# Fitting a nanobody to the archaeal protein Ferp_1096

An exposed tryptophan and proline among charged side chains pose a double problem: a binder must cover nonpolar surface while accommodating the charges around it. Such was the site on Ferp_1096, a UPF0248 protein from Archaeoglobales. All structures and binding outcomes here were predicted by computer, not measured.

Target sequence: MRKYSLRDLINKVIWHPELDRKKLEIRFIDRPEGVSAIRGDEIEEVGHKFVFAHVPIPYHRIVEVRYDGKVIWRKGEKVDLSRI

Starting nanobody: EVQLVESGGGLVQPGGSLRLSCAASGVTSSNVSSGWFRQAPGKGREFVATHKAYGSSSRTNYADSVKGRFTISRDNAGNSVYLQMNSLRAEDTAVYYCLFYVFDPSDPYVGDTYWGQGTQVTVSS

Modelled complex:
Amino acid sequence: MRKYSLRDLINKVIWHPELDRKKLEIRFIDRPEGVSAIRGDEIEEVGHKFVFAHVPIPYHRIVEVRYDGKVIWRKGEKVDLSRI
Amino acid sequence: EVQLVESGGGLVQPGGSLRLSCAASGVTSSNVSSGWFRQAPGKGREFVATHKAYGSSSRTNYADSVKGRFTISRDNAGNSVYLQMNSLRAEDTAVYYCLFYVFDPSDPYVGDTYWGQGTQVTVSS
């Protein structure tokens, strides 16, 4: 059974016809006590080590991914592509 | 190797139209999604339109700023993607990049992104 990465989850939302990138939200640590978010329409490229938007976001700083307001992944969980 | 070549950019007056083309070579998968992004001076690259396709499913999506004015389309072979831009405005001035996301033939959830070189669109009176 294949294990999927967070990159695979994000790419599914962005590139599969059943999903809408405008409904994707990626929440990440951008300072010691702060969490920021980007939406899927702000993403320029889903790289192997970084999600590139106006700044590069390394995957280890991503704490939560939401789709249409619902959490589909939290840091510490395995990626489950069947939930979206 | 996958290579993308954009064409069709240029200078046009407000209210005018342009048609951008993007031709791909080296694509070996039957499943490909494609799209257009643009970058205005001093700004980040922004999503414009996508034509997503996998198997028999397809869907187009547009940025709110271009909806109703721009139309993405794709040839039947899937090796070219187009962006028809109507009712152009000064704020549409940007370098337009085409992009292909090529799905792995053996796994629907894995793939890679390839970018074109960009073509300049300038809307000015």
């Amino acid at each position: 059974m294949r294990k999927y990465s967070l990159r695979d989850l994000i790419n599914k939302v962005i590139w599969h016809p059943e999903l809408d990138r405008k409904k994707l939200e990626i929440r990440f640590i951008d300072r010691p006590e702060g969490v920021s978010a980007i939406r899927g329409d702000e993403i320029e490229e889903v790289g192997h080590k970084f999600v590139f938007a106006h700044v590069p976001i390394p995957y280890h700083r991503i704490v939560e991914v939401r789709y249409d307001g619902k959490v589909i992944w939290r840091k510490g969980e395995k990626v489950d592509l069947s939930r979206i | 190797e996958v290579q993308l070549v954009e064409s069709g950019g240029g200078l046009v007056q407000p209210g005018g139209s342009l048609r951008l083309s993007c031709a791909a070579s080296g694509v070996t998968s039957s499943n490909v999604s494609s799209g257009w992004f643009r970058q205005a001076p001093g700004k980040g690259r922004e999503f414009v339109a996508t034509h997503k396709a996998y198997g028999s499913s397809s869907r187009t999506n547009y940025a709110d700023s271009v909806k109703g004015r721009f139309t993405i389309s794709r040839d039947n072979a899937g090796n070219s993607v187009y962006l028809q831009m109507n009712s152009l405005r000064a704020e549409d001035t940007a370098v337009y990049y085409c992009l292909f996301y090529v799905f792995d033939p053996s796994d629907p959830y894995v793939g890679d992104t390839y970018w074109g070189q960009g073509t300049q669109v300038t809307v000015s009176s």

Residues are numbered sequentially along each chain, not by an antibody scheme. Initially, the binder's three CDR loops surrounded the target's Trp15, His16 and Pro17, with CDR3 extending to Arg2, Tyr4 and Arg7 and the framework meeting Arg21, Lys22 and Glu44. Each mutant was made from, and compared with, the best design so far, called the working design.

## S58T/R59M/Y109D

S58T/R59M/Y109D was predicted to strengthen binding and became the working design. In CDR3, Tyr109 had rested against the target's Tyr4, Lys12, His16 and Leu81. Asp109 gave up Tyr4 and His16 but formed a salt bridge with Lys12, a plausible source of the gain, though it was not tested alone. The CDR2 mutations changed little at the target's Pro17. Elsewhere, the binder's Val110 reached the target's Asp8, while its Asp112 lost a salt bridge to Arg7.

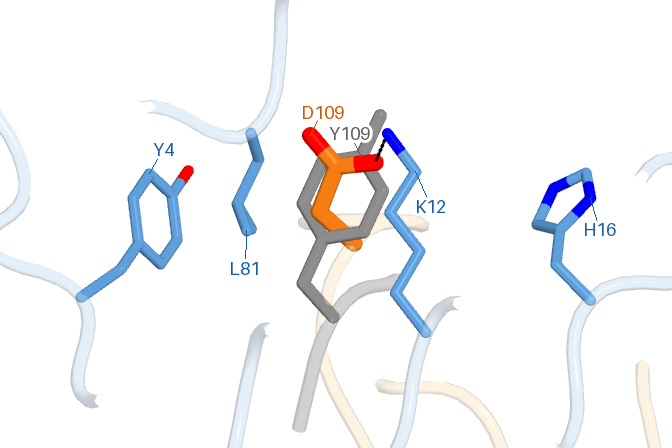
Y109D is shown with the old side chain gray, the new one orange, and the target's Tyr4, Lys12, His16 and Leu81 blue. Each close-up shows one of several predicted models, with close polar atoms joined by dashes; some don't hold up in repeat predictions, and the text doesn't count them.

## K52Y/A53E/M59W

K52Y/A53E/M59W was expected to reduce affinity. In CDR2, Lys52 had packed along the target's Ile14 to Pro17 and donated hydrogen bonds to the surrounding backbone. Tyr52 touched only Pro17, perhaps because a rigid ring could not follow the lysine's path. Glu53 found no steady partner, Trp59 added nothing new, and the binder's Tyr54 and Ser57 left Pro17.

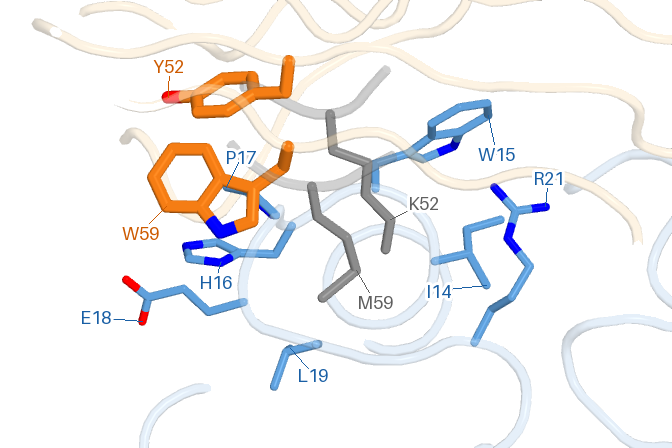
K52Y and M59W are shown with the target's Ile14 to Leu19 and Arg21.

## Y101F/F103L/D104G

The CDR3 mutant Y101F/F103L/D104G was predicted to weaken binding. Phe101 kept the tyrosine's packing on the target's Asn11 and Trp15, but Leu103 lost the phenylalanine's contact with Trp15 and His16. Asp104 had only grazed the target. The binder's Ser33 also lost its hydrogen bond to the Trp15 backbone, so looser coverage there may have outweighed new contacts with the target's Tyr4 and Arg7.

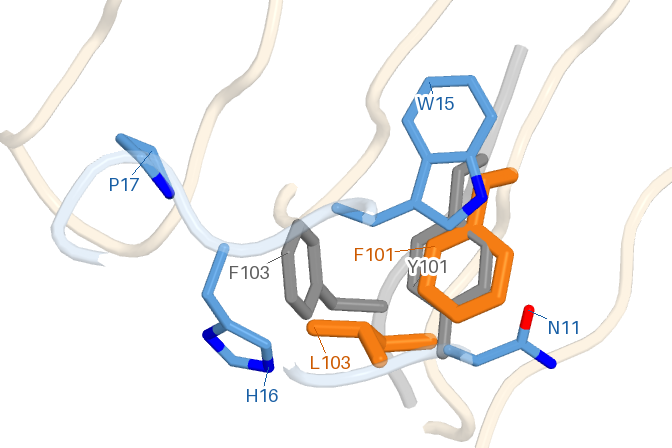
Y101F and F103L are shown with the target's Asn11, Trp15, His16 and Pro17.

## S57Y/M59I/D107S

A large drop in affinity was expected for S57Y/M59I/D107S, which could not be placed reliably on the target. In CDR3, Asp107 had formed a salt bridge with the target's Arg2 and a hydrogen bond with Tyr4. Serine lacks the charge for that bridge, although the CDR2 mutations beside the target's Pro17 could also have been responsible.

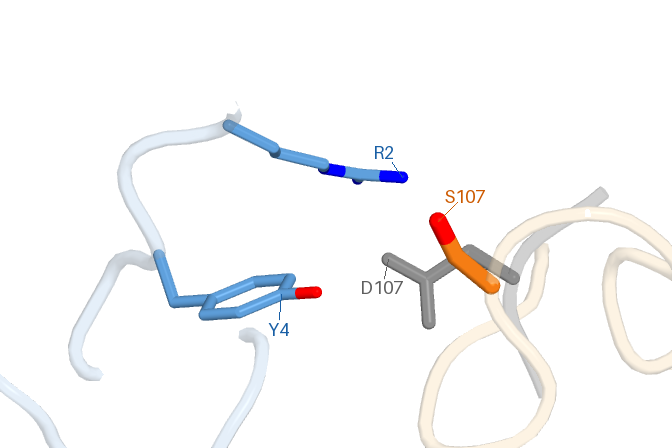
D107S is shown with the target's Arg2 and Tyr4.

## K52L/S57L/M59R

K52L/S57L/M59R was expected to enhance affinity and was carried forward. Leu52 gave up the lysine's backbone hydrogen bonds but still packed on the target's Trp15, His16 and Pro17, possibly sparing the cost of burying a charge. Leu57 extended its contact from Pro17 to the target's Glu18. The restored Arg59 now formed a salt bridge with the target's Asp20 and a hydrogen bond to the Leu19 backbone, both absent at the start. The binder's Asp112 also recovered its bridge to Arg7. No single mutation could be credited.

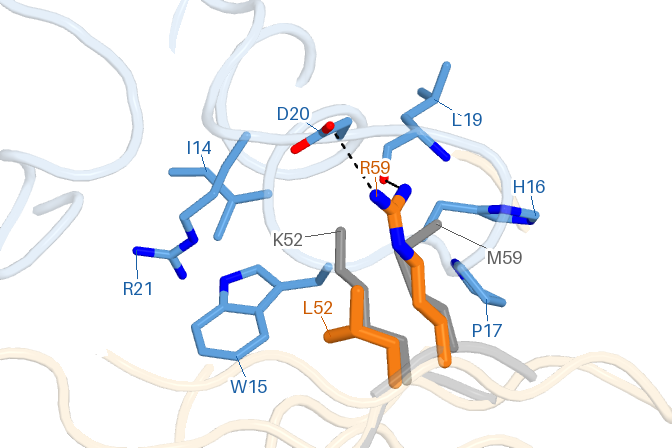
K52L and M59R are shown with the target's Ile14 to Pro17 and Leu19 to Arg21.

## L57N

L57N was predicted to leave binding about the same, so Leu57 stayed. Asparagine still packed on the target's Pro17 and replaced packing on Glu18 with a hydrogen bond, apparently an even trade.

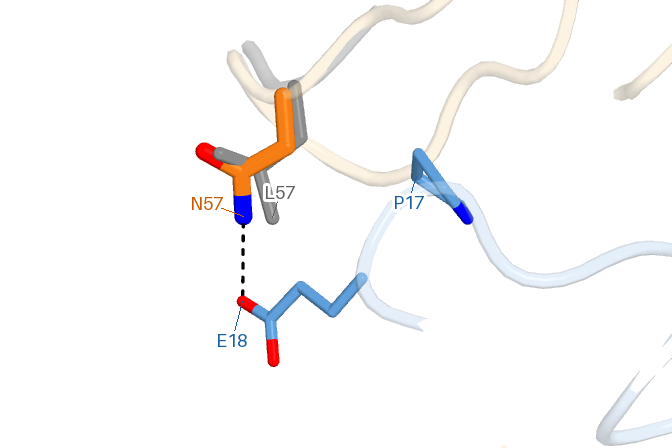
L57N is shown with the target's Pro17 and Glu18.

## L52G

Weaker binding was predicted for L52G. With no side chain, the binder's residue 52 barely reached the target's Trp15 and Pro17 and lost His16. Its neighbor Arg59 gained other contacts but lost the bridge to Asp20. The leucine therefore seemed to fill useful space, and perhaps to steady CDR2.

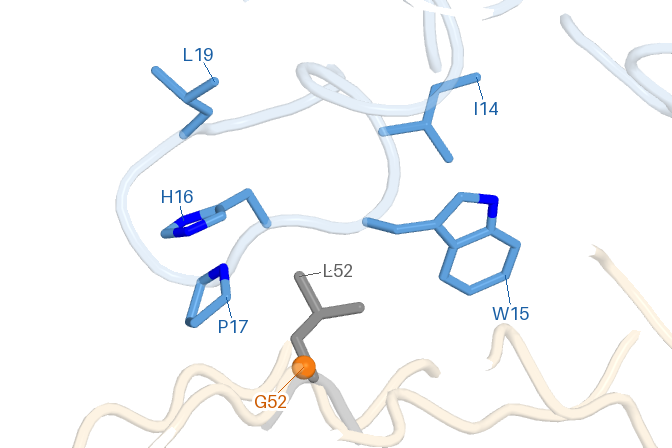
L52G is shown with the target's Ile14 to Pro17 and Leu19.

## T50N/L52A/R59W

T50N/L52A/R59W was expected to reduce affinity sharply, and no dependable complex emerged. The binder's Thr50 and Leu52 had both packed on the target's Trp15, and their replacements offered less nonpolar surface. Trp59 also lacked the charge to pair with the target's Asp20. These effects could not be separated.

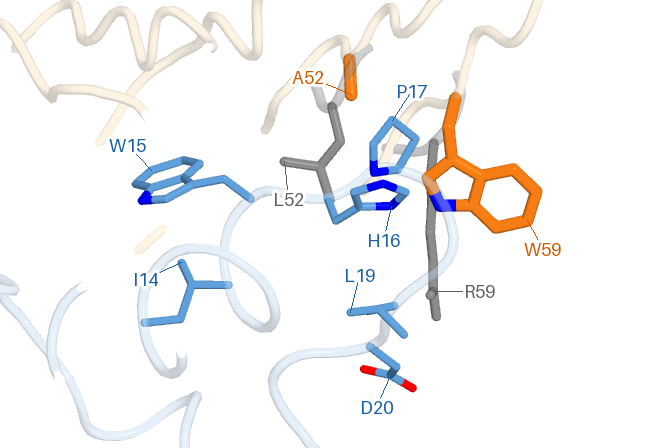
R59W and L52A are shown with the target's Ile14 to Pro17, Leu19 and Asp20.

## Y54A/D107G/D109H

Binding was predicted to weaken greatly with Y54A/D107G/D109H. Ala54 still packed on the target's Pro17, but Gly107 lost Arg2 and Tyr4. His109 hydrogen-bonded to the target's His16 in place of the salt bridge with Lys12, and the binder's Asp112 let go of Arg7. Losing CDR3's charge pairing with this basic patch was the likeliest cause.

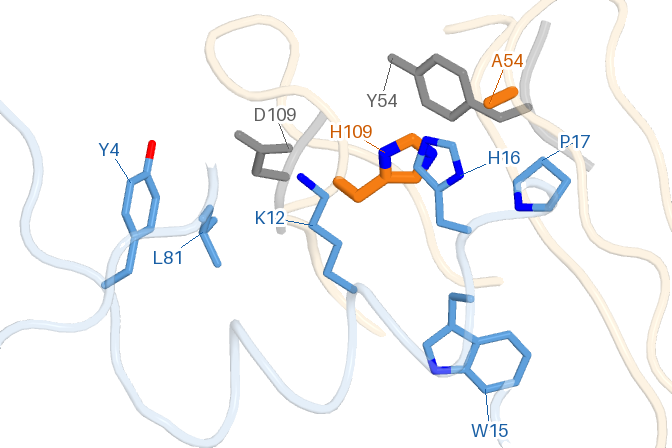
D109H and Y54A are shown with the target's Tyr4, Lys12, Trp15 to Pro17 and Leu81.

## Y54V

Y54V was expected to have little effect on affinity and was not adopted. Valine kept the packing on the target's Pro17 and also touched His16, while the binder's Asp109 slipped off Tyr4. An aromatic ring seemed unnecessary at this CDR2 position.

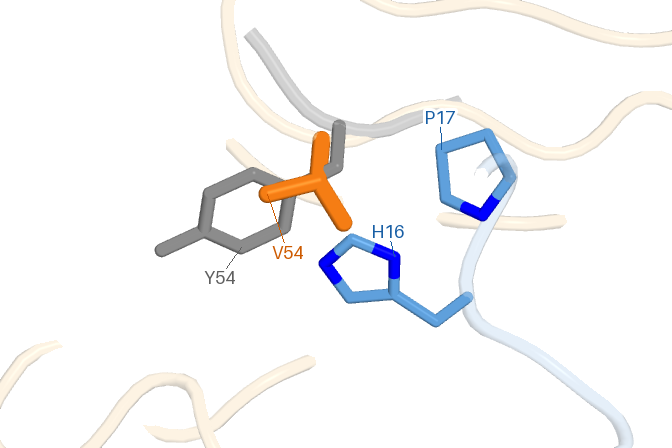
Y54V is shown with the target's His16 and Pro17.

## Y101F/V110S/D112I

Y101F/V110S/D112I was predicted to weaken binding markedly. Phe101 again preserved packing on the target's Asn11 and Trp15, which cast suspicion on the other mutations. Ser110 lost the valine's contacts with the target's Arg2, Tyr4 and Asp8, and uncharged Ile112 lost the bridge to Arg7. The binder's Arg59 also loosened its hold on Leu19 and Asp20.

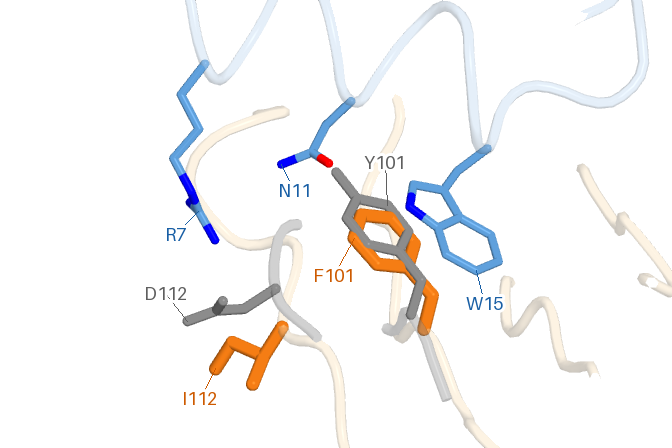
Y101F and D112I are shown with the target's Arg7, Asn11 and Trp15.

## L52F/T58F/R59Y

Much lower affinity was expected for L52F/T58F/R59Y, whose binding geometry remained uncertain. The added aromatic rings may have crowded CDR2 against the target's Pro17, and tyrosine could not replace Arg59's salt bridge to Asp20.

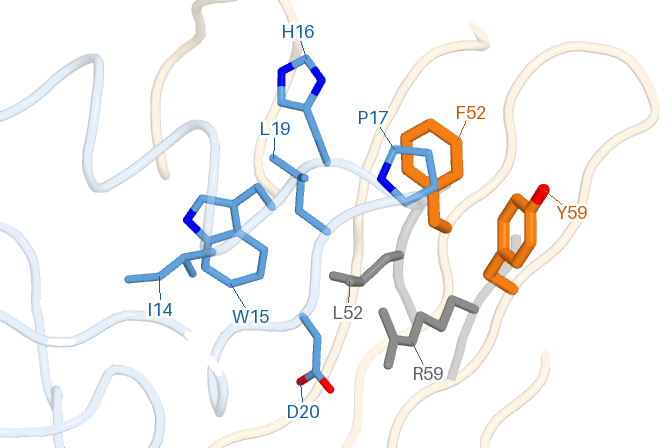
L52F and R59Y are shown with the target's Ile14 to Pro17, Leu19 and Asp20.

## Y101N

On its own, Y101N was predicted to weaken binding. Asparagine still touched the target's Trp15 and exchanged packing on Asn11 for a hydrogen bond. That bond apparently did not compensate for the broad surface of the tyrosine ring.

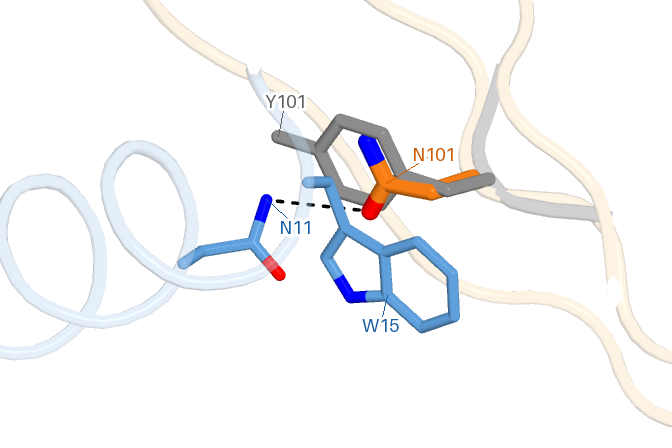
Y101N is shown with the target's Asn11 and Trp15.

## T50L/T58M/Y101L

T50L/T58M/Y101L was expected to reduce affinity substantially and gave no trustworthy arrangement. The binder's Thr50 and Tyr101 had both touched the target's Trp15, whereas Thr58 only skimmed Pro17. Leucines are hydrophobic, but may have been the wrong shape around the tryptophan.

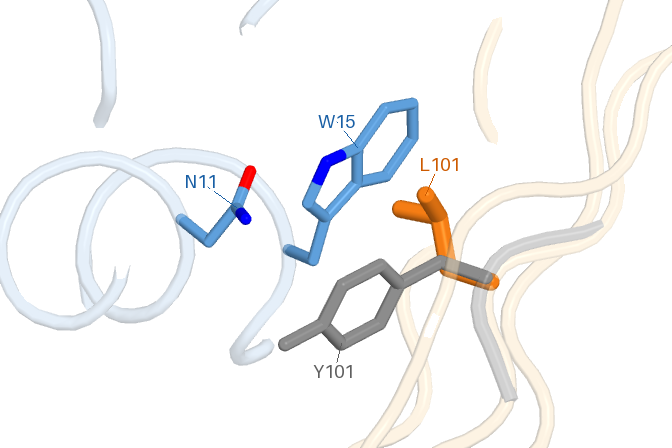
Y101L, laid onto the working design's pose, is shown with the target's Asn11 and Trp15.

## L99V

L99V was predicted to strengthen binding and joined the working design. The shorter CDR3 side chain still packed on the target's Trp15, while the binder's Phe37 and Phe103 no longer did. Valine may have relieved crowding, but the contacts alone did not explain the gain.

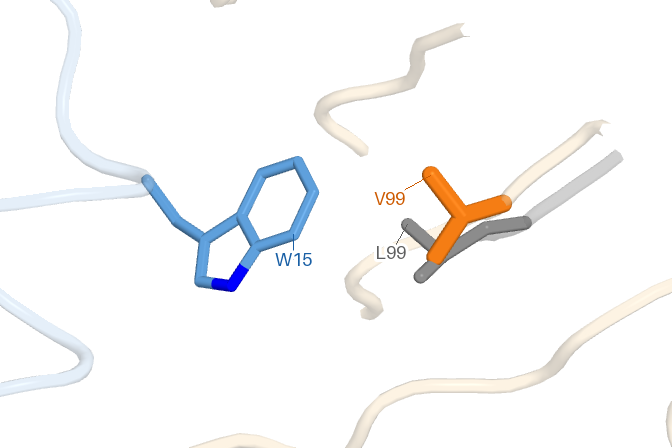
L99V is shown with the target's Trp15.

## S33L

A steep loss of affinity was expected from S33L alone, and the mutant found no convincing position on the target. In CDR1, Ser33 had packed on the target's Trp15 and hydrogen-bonded to its backbone. Leucine removed the hydroxyl and added bulk where there was probably little room.

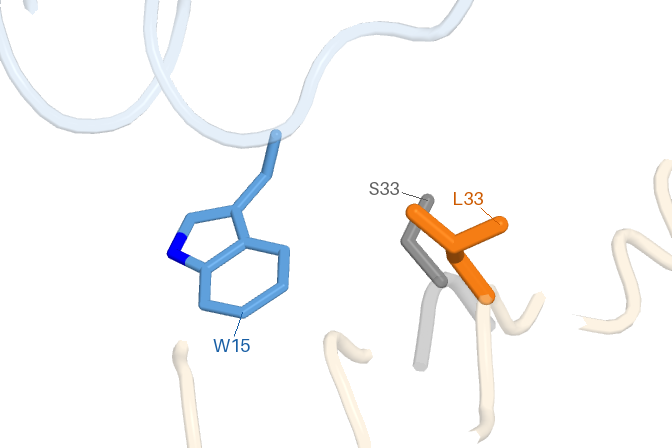
S33L is shown with the target's Trp15.

## T113M

T113M was predicted to weaken binding. In CDR3, Thr113 had only brushed the target's Arg7 and Trp15. Methionine packed on Trp15, and the binder's Phe103 regained contact with it too. These additions did not account for the decline, though crowding was again possible.

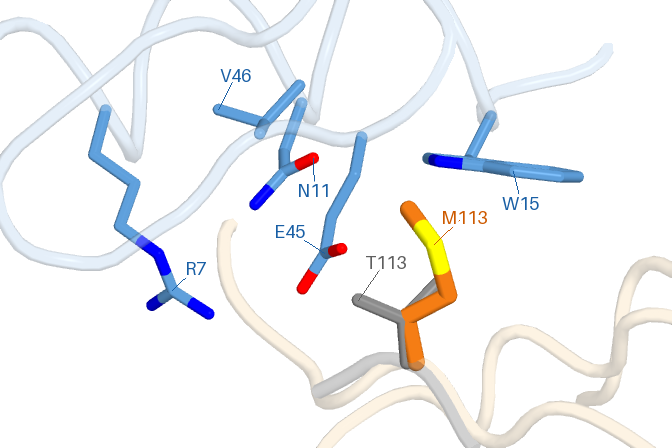
T113M is shown with the target's Arg7, Asn11, Trp15, Glu45 and Val46.

## The final design

The best design overall carried K52L/S57L/S58T/L99V/Y109D, with Arg59 restored. Its interface was modelled with confidence, and it was predicted to bind far more strongly than the starting nanobody.

Final nanobody: EVQLVESGGGLVQPGGSLRLSCAASGVTSSNVSSGWFRQAPGKGREFVATHLAYGSLTRTNYADSVKGRFTISRDNAGNSVYLQMNSLRAEDTAVYYCVFYVFDPSDPDVGDTYWGQGTQVTVSS

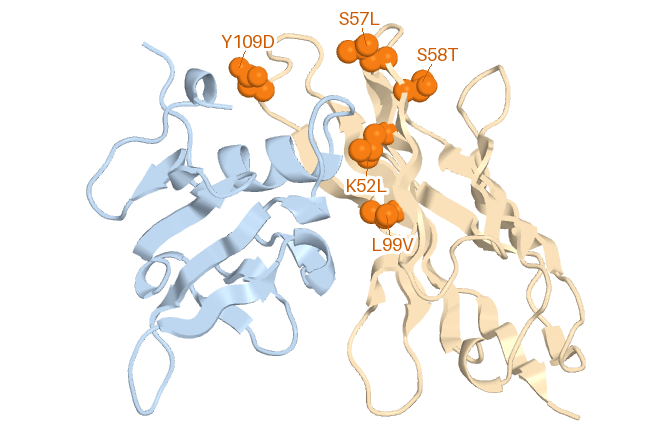
The final complex is shown with the target pale blue, the binder pale orange, and side chains that differ from the start as orange spheres.

## What this target wants from a binder

The predictions favored a close fit around the target's Trp15, His16 and Pro17. On the binder, that meant a small, hydrogen-bonding serine at 33, leucine at 52, valine at 99 and a tyrosine ring at 101. Thr50 and Phe103 also seemed worth keeping, although neither was tested alone. Positions 54 and 57 were more tolerant, accepting valine and asparagine respectively.

Around this center, the favored designs matched charges. The binder's Asp107, Asp109 and Asp112 paired with the target's Arg2, Lys12 and Arg7, with Val110 packing nearby, and its Arg59 paired with Asp20. Much of this evidence came from combined mutations. The framework contacts, including the binder's Asp64 with the target's Lys22, were never directly tested.

The predictions argued against stripping acidic residues from CDR3, emptying position 52, loading that part of CDR2 with aromatic rings, or adding bulk at 33 or 113. Around the target's Trp15, they favored side chains of the right size over simply making more contact.